Interviewer: A loop leucine sits among the greasy side chains of this site, on an SRPBCC family protein from an Acidimicrobiia bacterium.

The target's sequence is: MKATKTIHVDAKPEQVLSFLLDSTATPRGMTMEFVHESPDVVGSSYEWTFKMLGIPRKGVTVFTDYVPGERMEFRNFGAMEGTATVTVEPDSGGSKVTHEMDSRIAVPLISRFLDPVMQKVWEKNIEWAKHEIEKQEKVGKTTS

The 80-residue starting minibinder is: SRRPRTAAELRRELRALRRRVDELLARVPAGARDALRDQFDFDLDILEALIDSNNDPEALDEIFRLIDGARERAERAARQ

Predicted starting complex, target first:
Amino acid sequence: MKATKTIHVDAKPEQVLSFLLDSTATPRGMTMEFVHESPDVVGSSYEWTFKMLGIPRKGVTVFTDYVPGERMEFRNFGAMEGTATVTVEPDSGGSKVTHEMDSRIAVPLISRFLDPVMQKVWEKNIEWAKHEIEKQEKVGKTTS
Amino acid sequence: SRRPRTAAELRRELRALRRRVDELLARVPAGARDALRDQFDFDLDILEALIDSNNDPEALDEIFRLIDGARERAERAARQ
Repeated sequence: MKATKTIHVDAKPEQVLSFLLDSTATPRGMTMEFVHESPDVVGSSYEWTFKMLGIPRKGVTVFTDYVPGERMEFRNFGAMEGTATVTVEPDSGGSKVTHEMDSRIAVPLISRFLDPVMQKVWEKNIEWAKHEIEKQEKVGKTTS
Repeated sequence: SRRPRTAAELRRELRALRRRVDELLARVPAGARDALRDQFDFDLDILEALIDSNNDPEALDEIFRLIDGARERAERAARQ
């Protein structure tokens, strides 16, 4: 399933991408463990687990491209398969953030029926990340 | 071509389960409530999508069993 969502975030482009790289910023309902961390970002990976209908589903995310302050790209393997890209550009003192994905929940027999659910969760996580980034930006302005 | 279970019946079961989940979450400590709500909503949204995409009797029977399993998991989680 392909989807694109663009939003405004009240933080600078590097702050947006830094939050999205941080494995400790895990959406609710997911557990994550960093498997490998590369100084260049590319090749860094983490394992994740979520439950679907009571069954644990596992996968790995690998970062495949990173341009500081501009974009990141990653691939998912396992229970979710595909690619995603985040691009950022300056926008009115903050950032215009474009999320793109071409991914699918890879569960035999039912995977094609789950695209609407995946899109709903994906958009919810994007909004969650925006709010967390904006909260951290307000705190960061008082402590730098 | 008889169908012992219908999508309409499963939707009624799912709505009843959503109401029951709301009742169960009201009894859960506030600190755990958001995470449990997200997990249940995710599973219930999956079940709804499966009902909306299937009219085959064997598929509807399987979806009914999945609804029943989700009910059991929700009841169990509320006792923790």

How do they meet?

Designer: Mainly through the binder's second helix, which lies against that leucine, the target's L53, and its neighboring strand and helical residues. Every structure and outcome here is computed, and none is measured in an assay.

Interviewer: What's the predicted verdict on the binder edit D43E?

Designer: Unfavorable, with much weaker binding predicted. D43, in helix two, touches the target's L53 and hydrogen-bonds to its backbone. Glutamate yields no reliable pose. It keeps the charge, so its extra length is the likely problem.

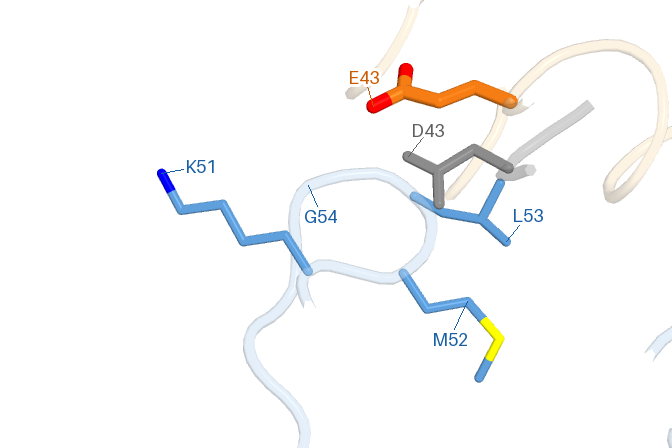
D43E near the target's K51, M52 and L53, with the old side chain gray, the new orange and target residues blue. Each close-up shows one of several predicted models, with close polar atoms joined by dashes; a bond that most other predictions lack is treated as absent in the text.

Interviewer: Is I46V predicted to bind more strongly or weakly than the running best?

Designer: More strongly, and it becomes the running best. In helix two, isoleucine meets the target's M52, L53, L114 and V117, while valine keeps M52 and L53. Lost contacts don't explain a gain, but the smaller side chain may fit more comfortably.

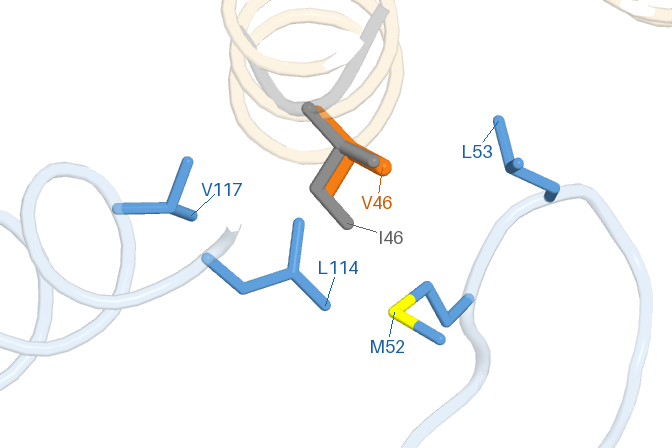
I46V among the target's M52, L53, L114 and V117.

Interviewer: Classify Q39N with D43E and L66F by predicted affinity.

Designer: Strongly affinity-reducing, with no dependable placement. Q39 hydrogen-bonds to the target's K51 backbone, and L66, in helix three, touches its L53. D43E already does badly alone, so the other edits can't be judged.

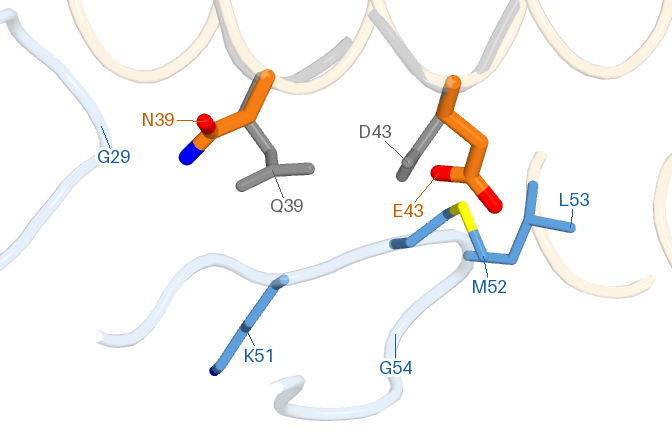
D43E and Q39N on the earlier pose, near the target's K51 and L53.

Interviewer: How would D34G, D45Q and V46A change engagement?

Designer: They greatly weaken predicted engagement, leaving the pose uncertain. In the running best, D34 rests against the target's R28, D45 forms a salt bridge with K120, and V46 covers M52 and L53. Lost charge or lost packing could be responsible.

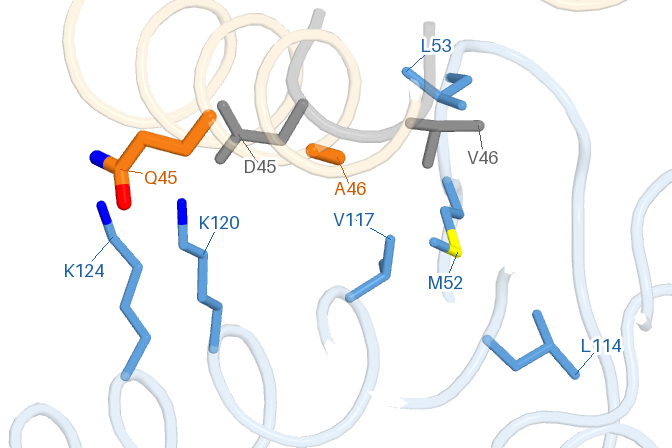
V46A and D45Q near the target's M52, L53, V117 and K120.

Interviewer: How does Q39F with V46Y and S53R compare with the running best?

Designer: Its predicted affinity falls far short, and no convincing pose emerges. Phenylalanine cannot make Q39's side-chain hydrogen bond, tyrosine may crowd position 46, and arginine puts a charge where the binder's S53 touches the target's F113.

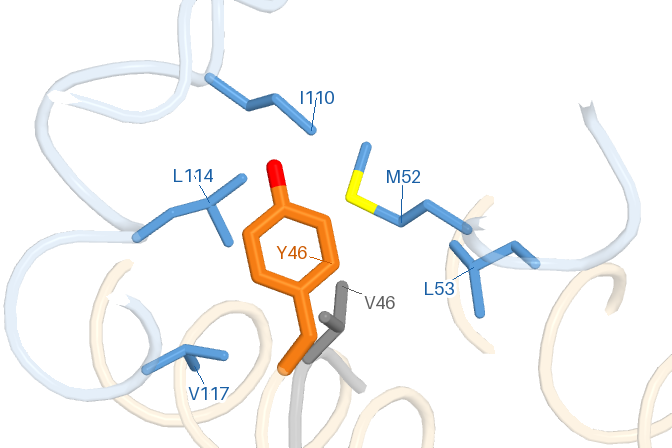
V46Y on the earlier pose, near the target's M52, L53 and L114.

Interviewer: What's the verdict on D38N, F42I and D45L?

Designer: Much weaker predicted binding, without a settled pose. These helix-two edits remove the acids pairing with the target's R28, K124 and K120, plus the ring lying against F50, M52, V117 and V121. Their effects can't be separated.

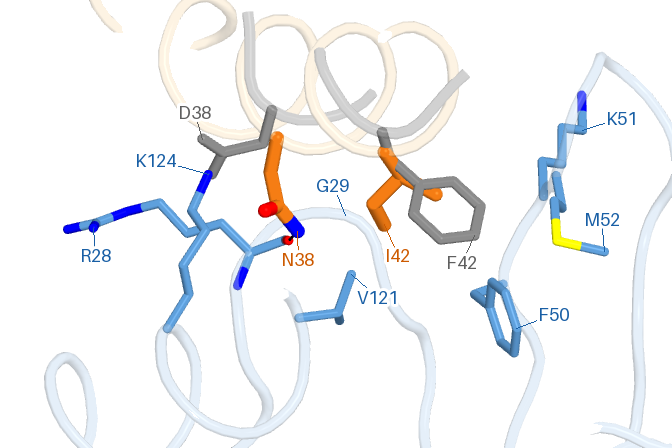
F42I and D38N near the target's R28, F50, M52 and K124.

Interviewer: Is L50N with L66Q and R73Y stronger or weaker?

Designer: Far weaker in the prediction, with no trustworthy pose. L50 and L66 give the target's I110 and L53 greasy partners, and both turn polar. R73, in helix three, hydrogen-bonds to L53's backbone, which tyrosine may not reproduce.

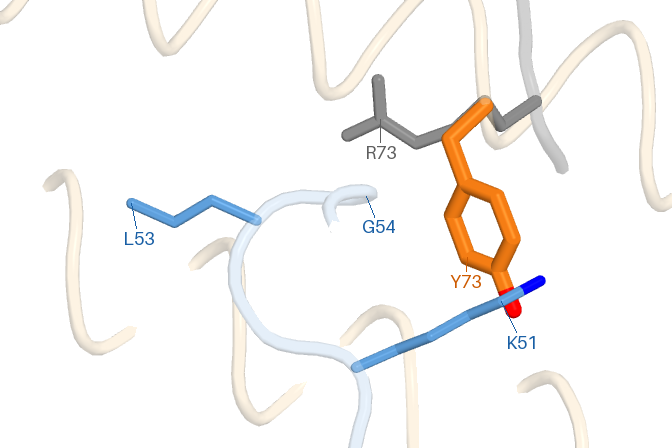
R73Y beside the target's K51, L53 and G54.

Interviewer: How would you classify D38E, A49L and S53R?

Designer: As strongly affinity-reducing in the model. E38 keeps the salt bridge to the target's R28 but loses K124. L49 reaches V117 and K120, where alanine only grazed the target's helix. R53 trades F113 for P116 and approaches K120, a plausible source of repulsion.

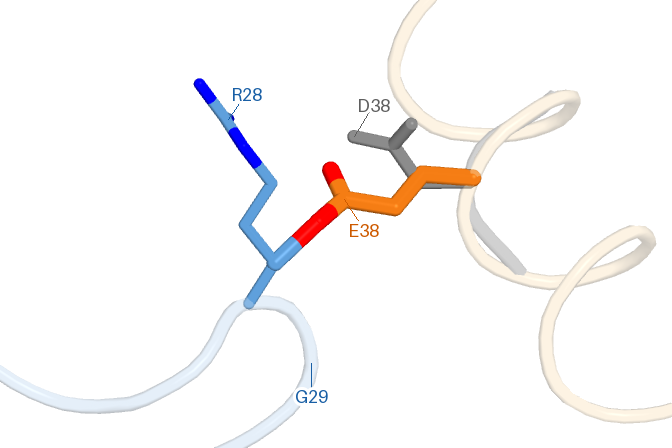
D38E near the target's R28 and G29, with the old binder laid onto the new pose.

Interviewer: How would S53I change engagement?

Designer: Predicted engagement is about unchanged, so the running best stays. Isoleucine touches the target's F113 just as serine does, while D45 loses its packing against K120. Extra greasy bulk here seems to buy little.

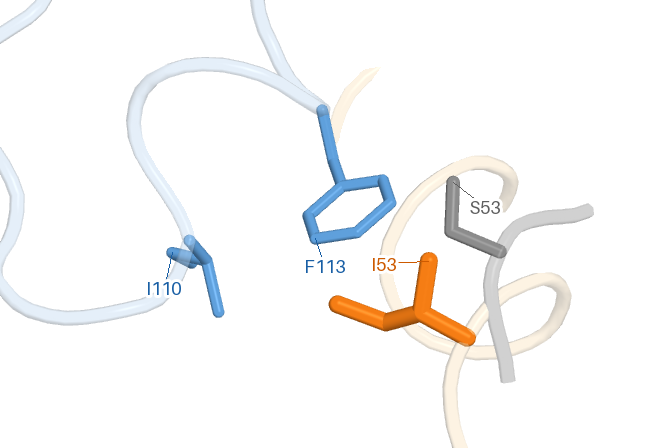
S53I beside the target's I110 and F113.

Interviewer: How does D38Y with V46F and N54M compare?

Designer: It falls far below in predicted affinity, with its placement unresolved. Tyrosine cannot form D38's salt bridges, and phenylalanine may overfill position 46. The binder's N54, in a loop, has no lasting target contact to lose.

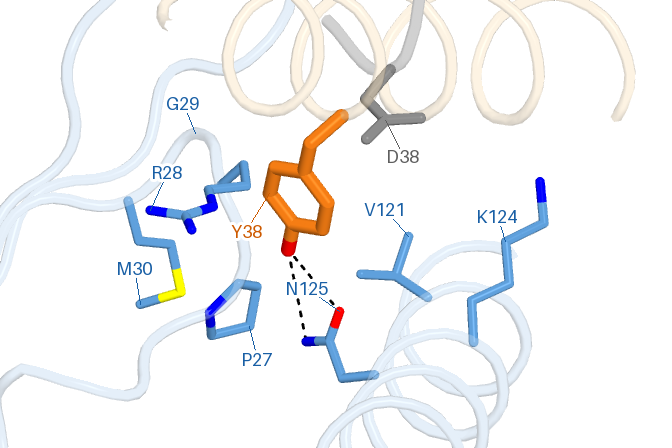
D38Y near the target's R28, V121 and K124.

Interviewer: What's the verdict on D45A?

Designer: Unfavorable, with weaker binding predicted. Aspartate lies against the target's V117 and pairs with K120, whereas alanine hardly reaches either. This single edit suggests that the acid's charge, its reach or both are useful.

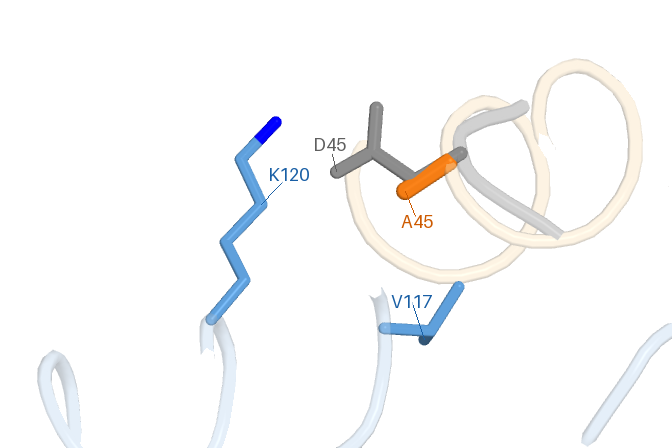
D45A facing the target's V117 and K120.

Interviewer: Is V46Y alone stronger or weaker?

Designer: Much weaker, the prediction says, and no reliable pose remains. Valine fits against the target's M52 and L53, where a large ring probably lacks room. That agrees with valine beating isoleucine, and could account for the earlier tyrosine-containing design.

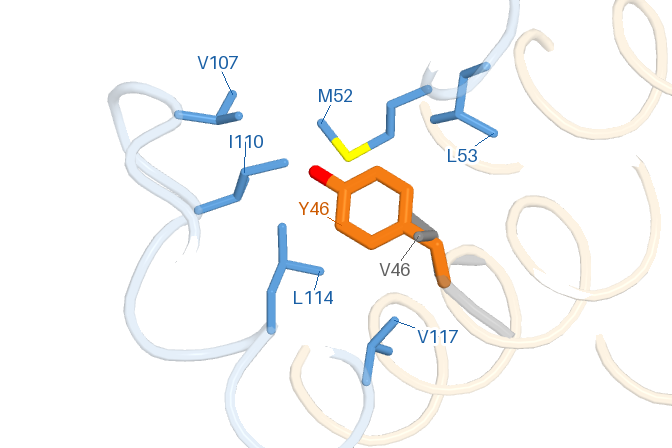
V46Y on the earlier pose, among the target's M52, L53, L114 and V117.

Interviewer: Classify L25V, D34L and D38A.

Designer: Strongly affinity-reducing, as computed. Position 25, in helix one, stays off the target. L34 leaves the target's R28, and A38 touches it without any salt bridge. The pose shifts: D45 swaps K120 for K124, and V117 meets the binder's A49 and L50 instead of F42. D38 may help hold the helix in register, though it isn't isolated here.

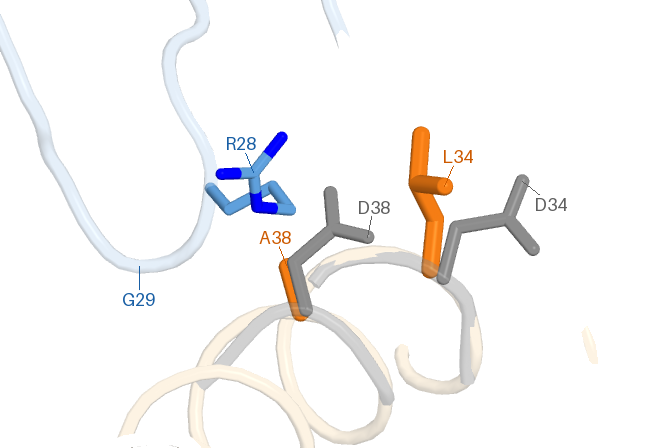
D38A and D34L near the target's R28, with the old binder laid onto the new pose.

Interviewer: How would A49N change engagement?

Designer: It weakens predicted engagement. Alanine in helix two just brushes the target's F113, L114 and V117. Asparagine hydrogen-bonds to F113's backbone and presses on P116 and V117. The added contacts don't explain the loss, though burying a polar group may be costly.

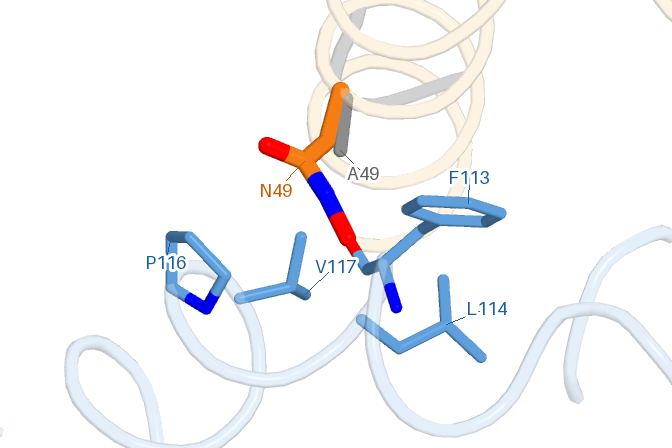
A49N near the target's F113, L114, P116 and V117.

Interviewer: How does D34P with S53A and N54M compare?

Designer: It outperforms the running best in predicted affinity and replaces it. P34 still touches the target's R28, A53 still touches F113, and M54 now skims I110, while D45 loses packing against K120. Proline might steady the start of helix two, and alanine suits helices, but no edit can take sole credit.

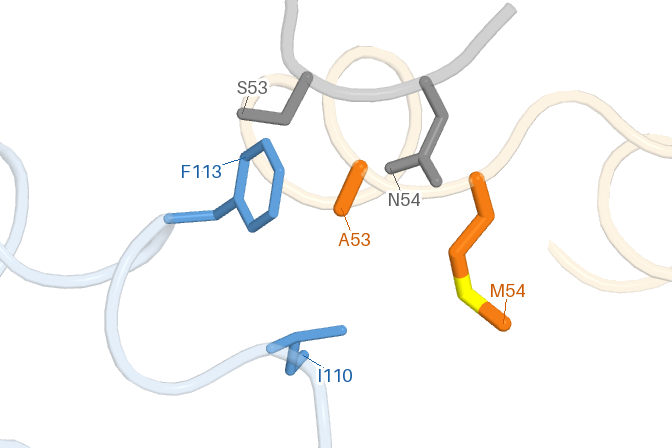
S53A and N54M near the target's I110 and F113.

Interviewer: What's the verdict on R5P?

Designer: Indifferent, with no real change in predicted binding, so it isn't kept. Neither residue makes steady target contact from this binder loop.

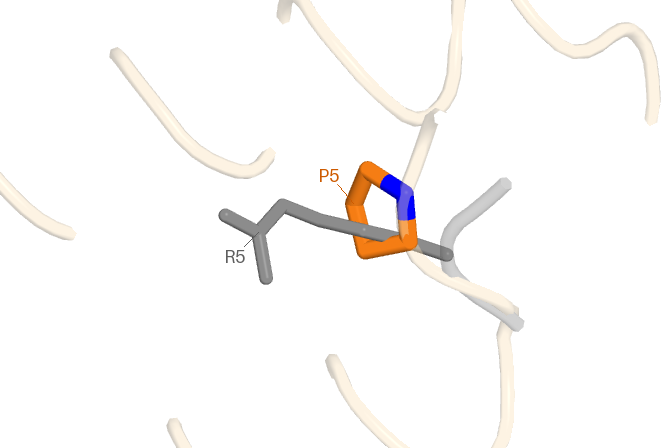
R5P, with no target residue close enough to draw.

Interviewer: Is F40S stronger or weaker?

Designer: Predicted binding is far weaker, with no credible pose. F40, in helix two, has no persistent target contact, so the interface offers no explanation. Its ring may support the binder's own fold.

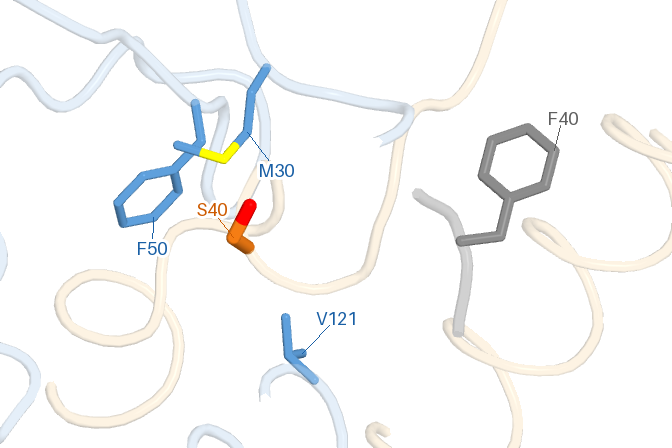
F40S on the earlier pose, with the target's M30, F50 and V121.

Interviewer: Classify D41G, A49G and L66R.

Designer: Strongly affinity-reducing in the prediction, with the pose in doubt. D41 makes no steady contact, while A49 and L66 only graze the target. The glycines could loosen helix two, and arginine brings charge near the target's greasy L53.

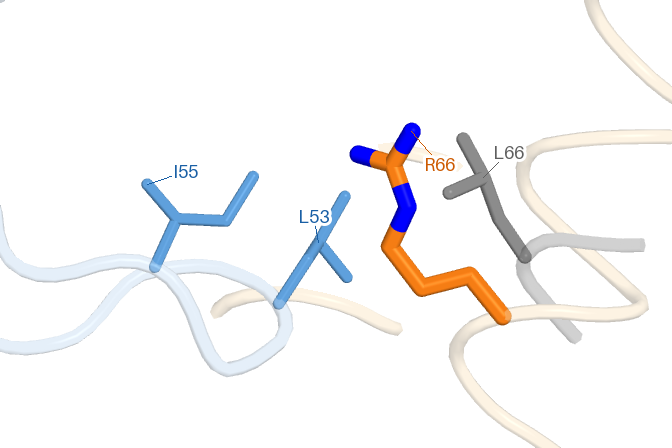
L66R on the earlier pose, near the target's L53 and I55.

Interviewer: How would A7K, L66A and A70T change engagement?

Designer: They weaken predicted engagement. Position 7, in helix one, stays off the target. In helix three, A66 loses leucine's light touch on the target's L53, and T70 gains one. So small an exchange doesn't clearly explain the result.

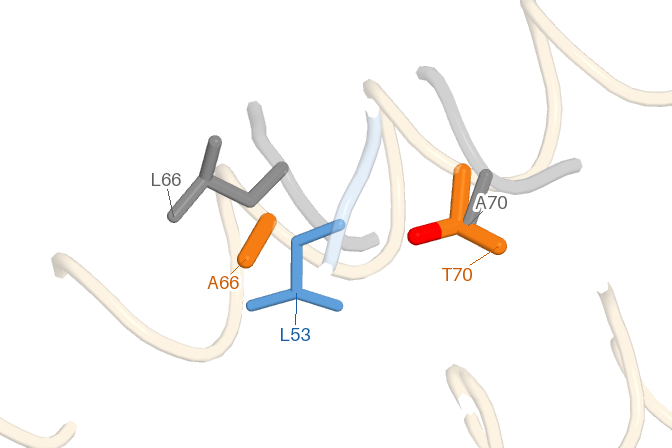
L66A and A70T near the target's L53.

Interviewer: Which design is best overall?

Designer: The one carrying I46V, D34P, S53A and N54M. It has a confidently modelled interface and is predicted to bind far better than the start.

Its sequence is: SRRPRTAAELRRELRALRRRVDELLARVPAGARPALRDQFDFDLDVLEALIDAMNDPEALDEIFRLIDGARERAERAARQ

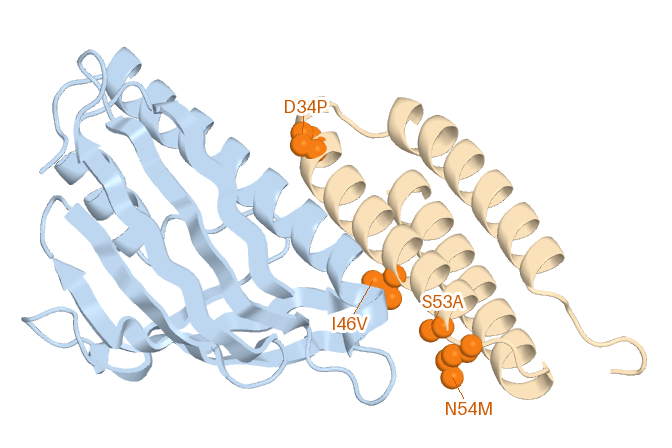
The final complex, with the target pale blue, the binder pale orange and changed side chains as orange spheres.

Interviewer: What does this target want from a binder?

Designer: The predictions favor a greasy helix face bordered by short acids. Binder F42 lies against the target's F50, M52, V117 and V121, and compact V46 meets M52, L53 and L114. L47 and R73 flank the target's L53, while L50 and A53 cover I110 and F113. D38 pairs with R28 and K124, D45 pairs with K120, and Q39 and D43 hydrogen-bond to the backbone at K51 and L53.

Single edits support aspartate at 43 and 45, valine at 46, alanine at 49 and phenylalanine at 40. The other preferences rest on contacts or combined edits. The predictions argue against lengthening D43, trimming D45 to alanine, putting a ring at 46, or placing polar residues at 40 and 49, even when the one at 49 gains a hydrogen bond.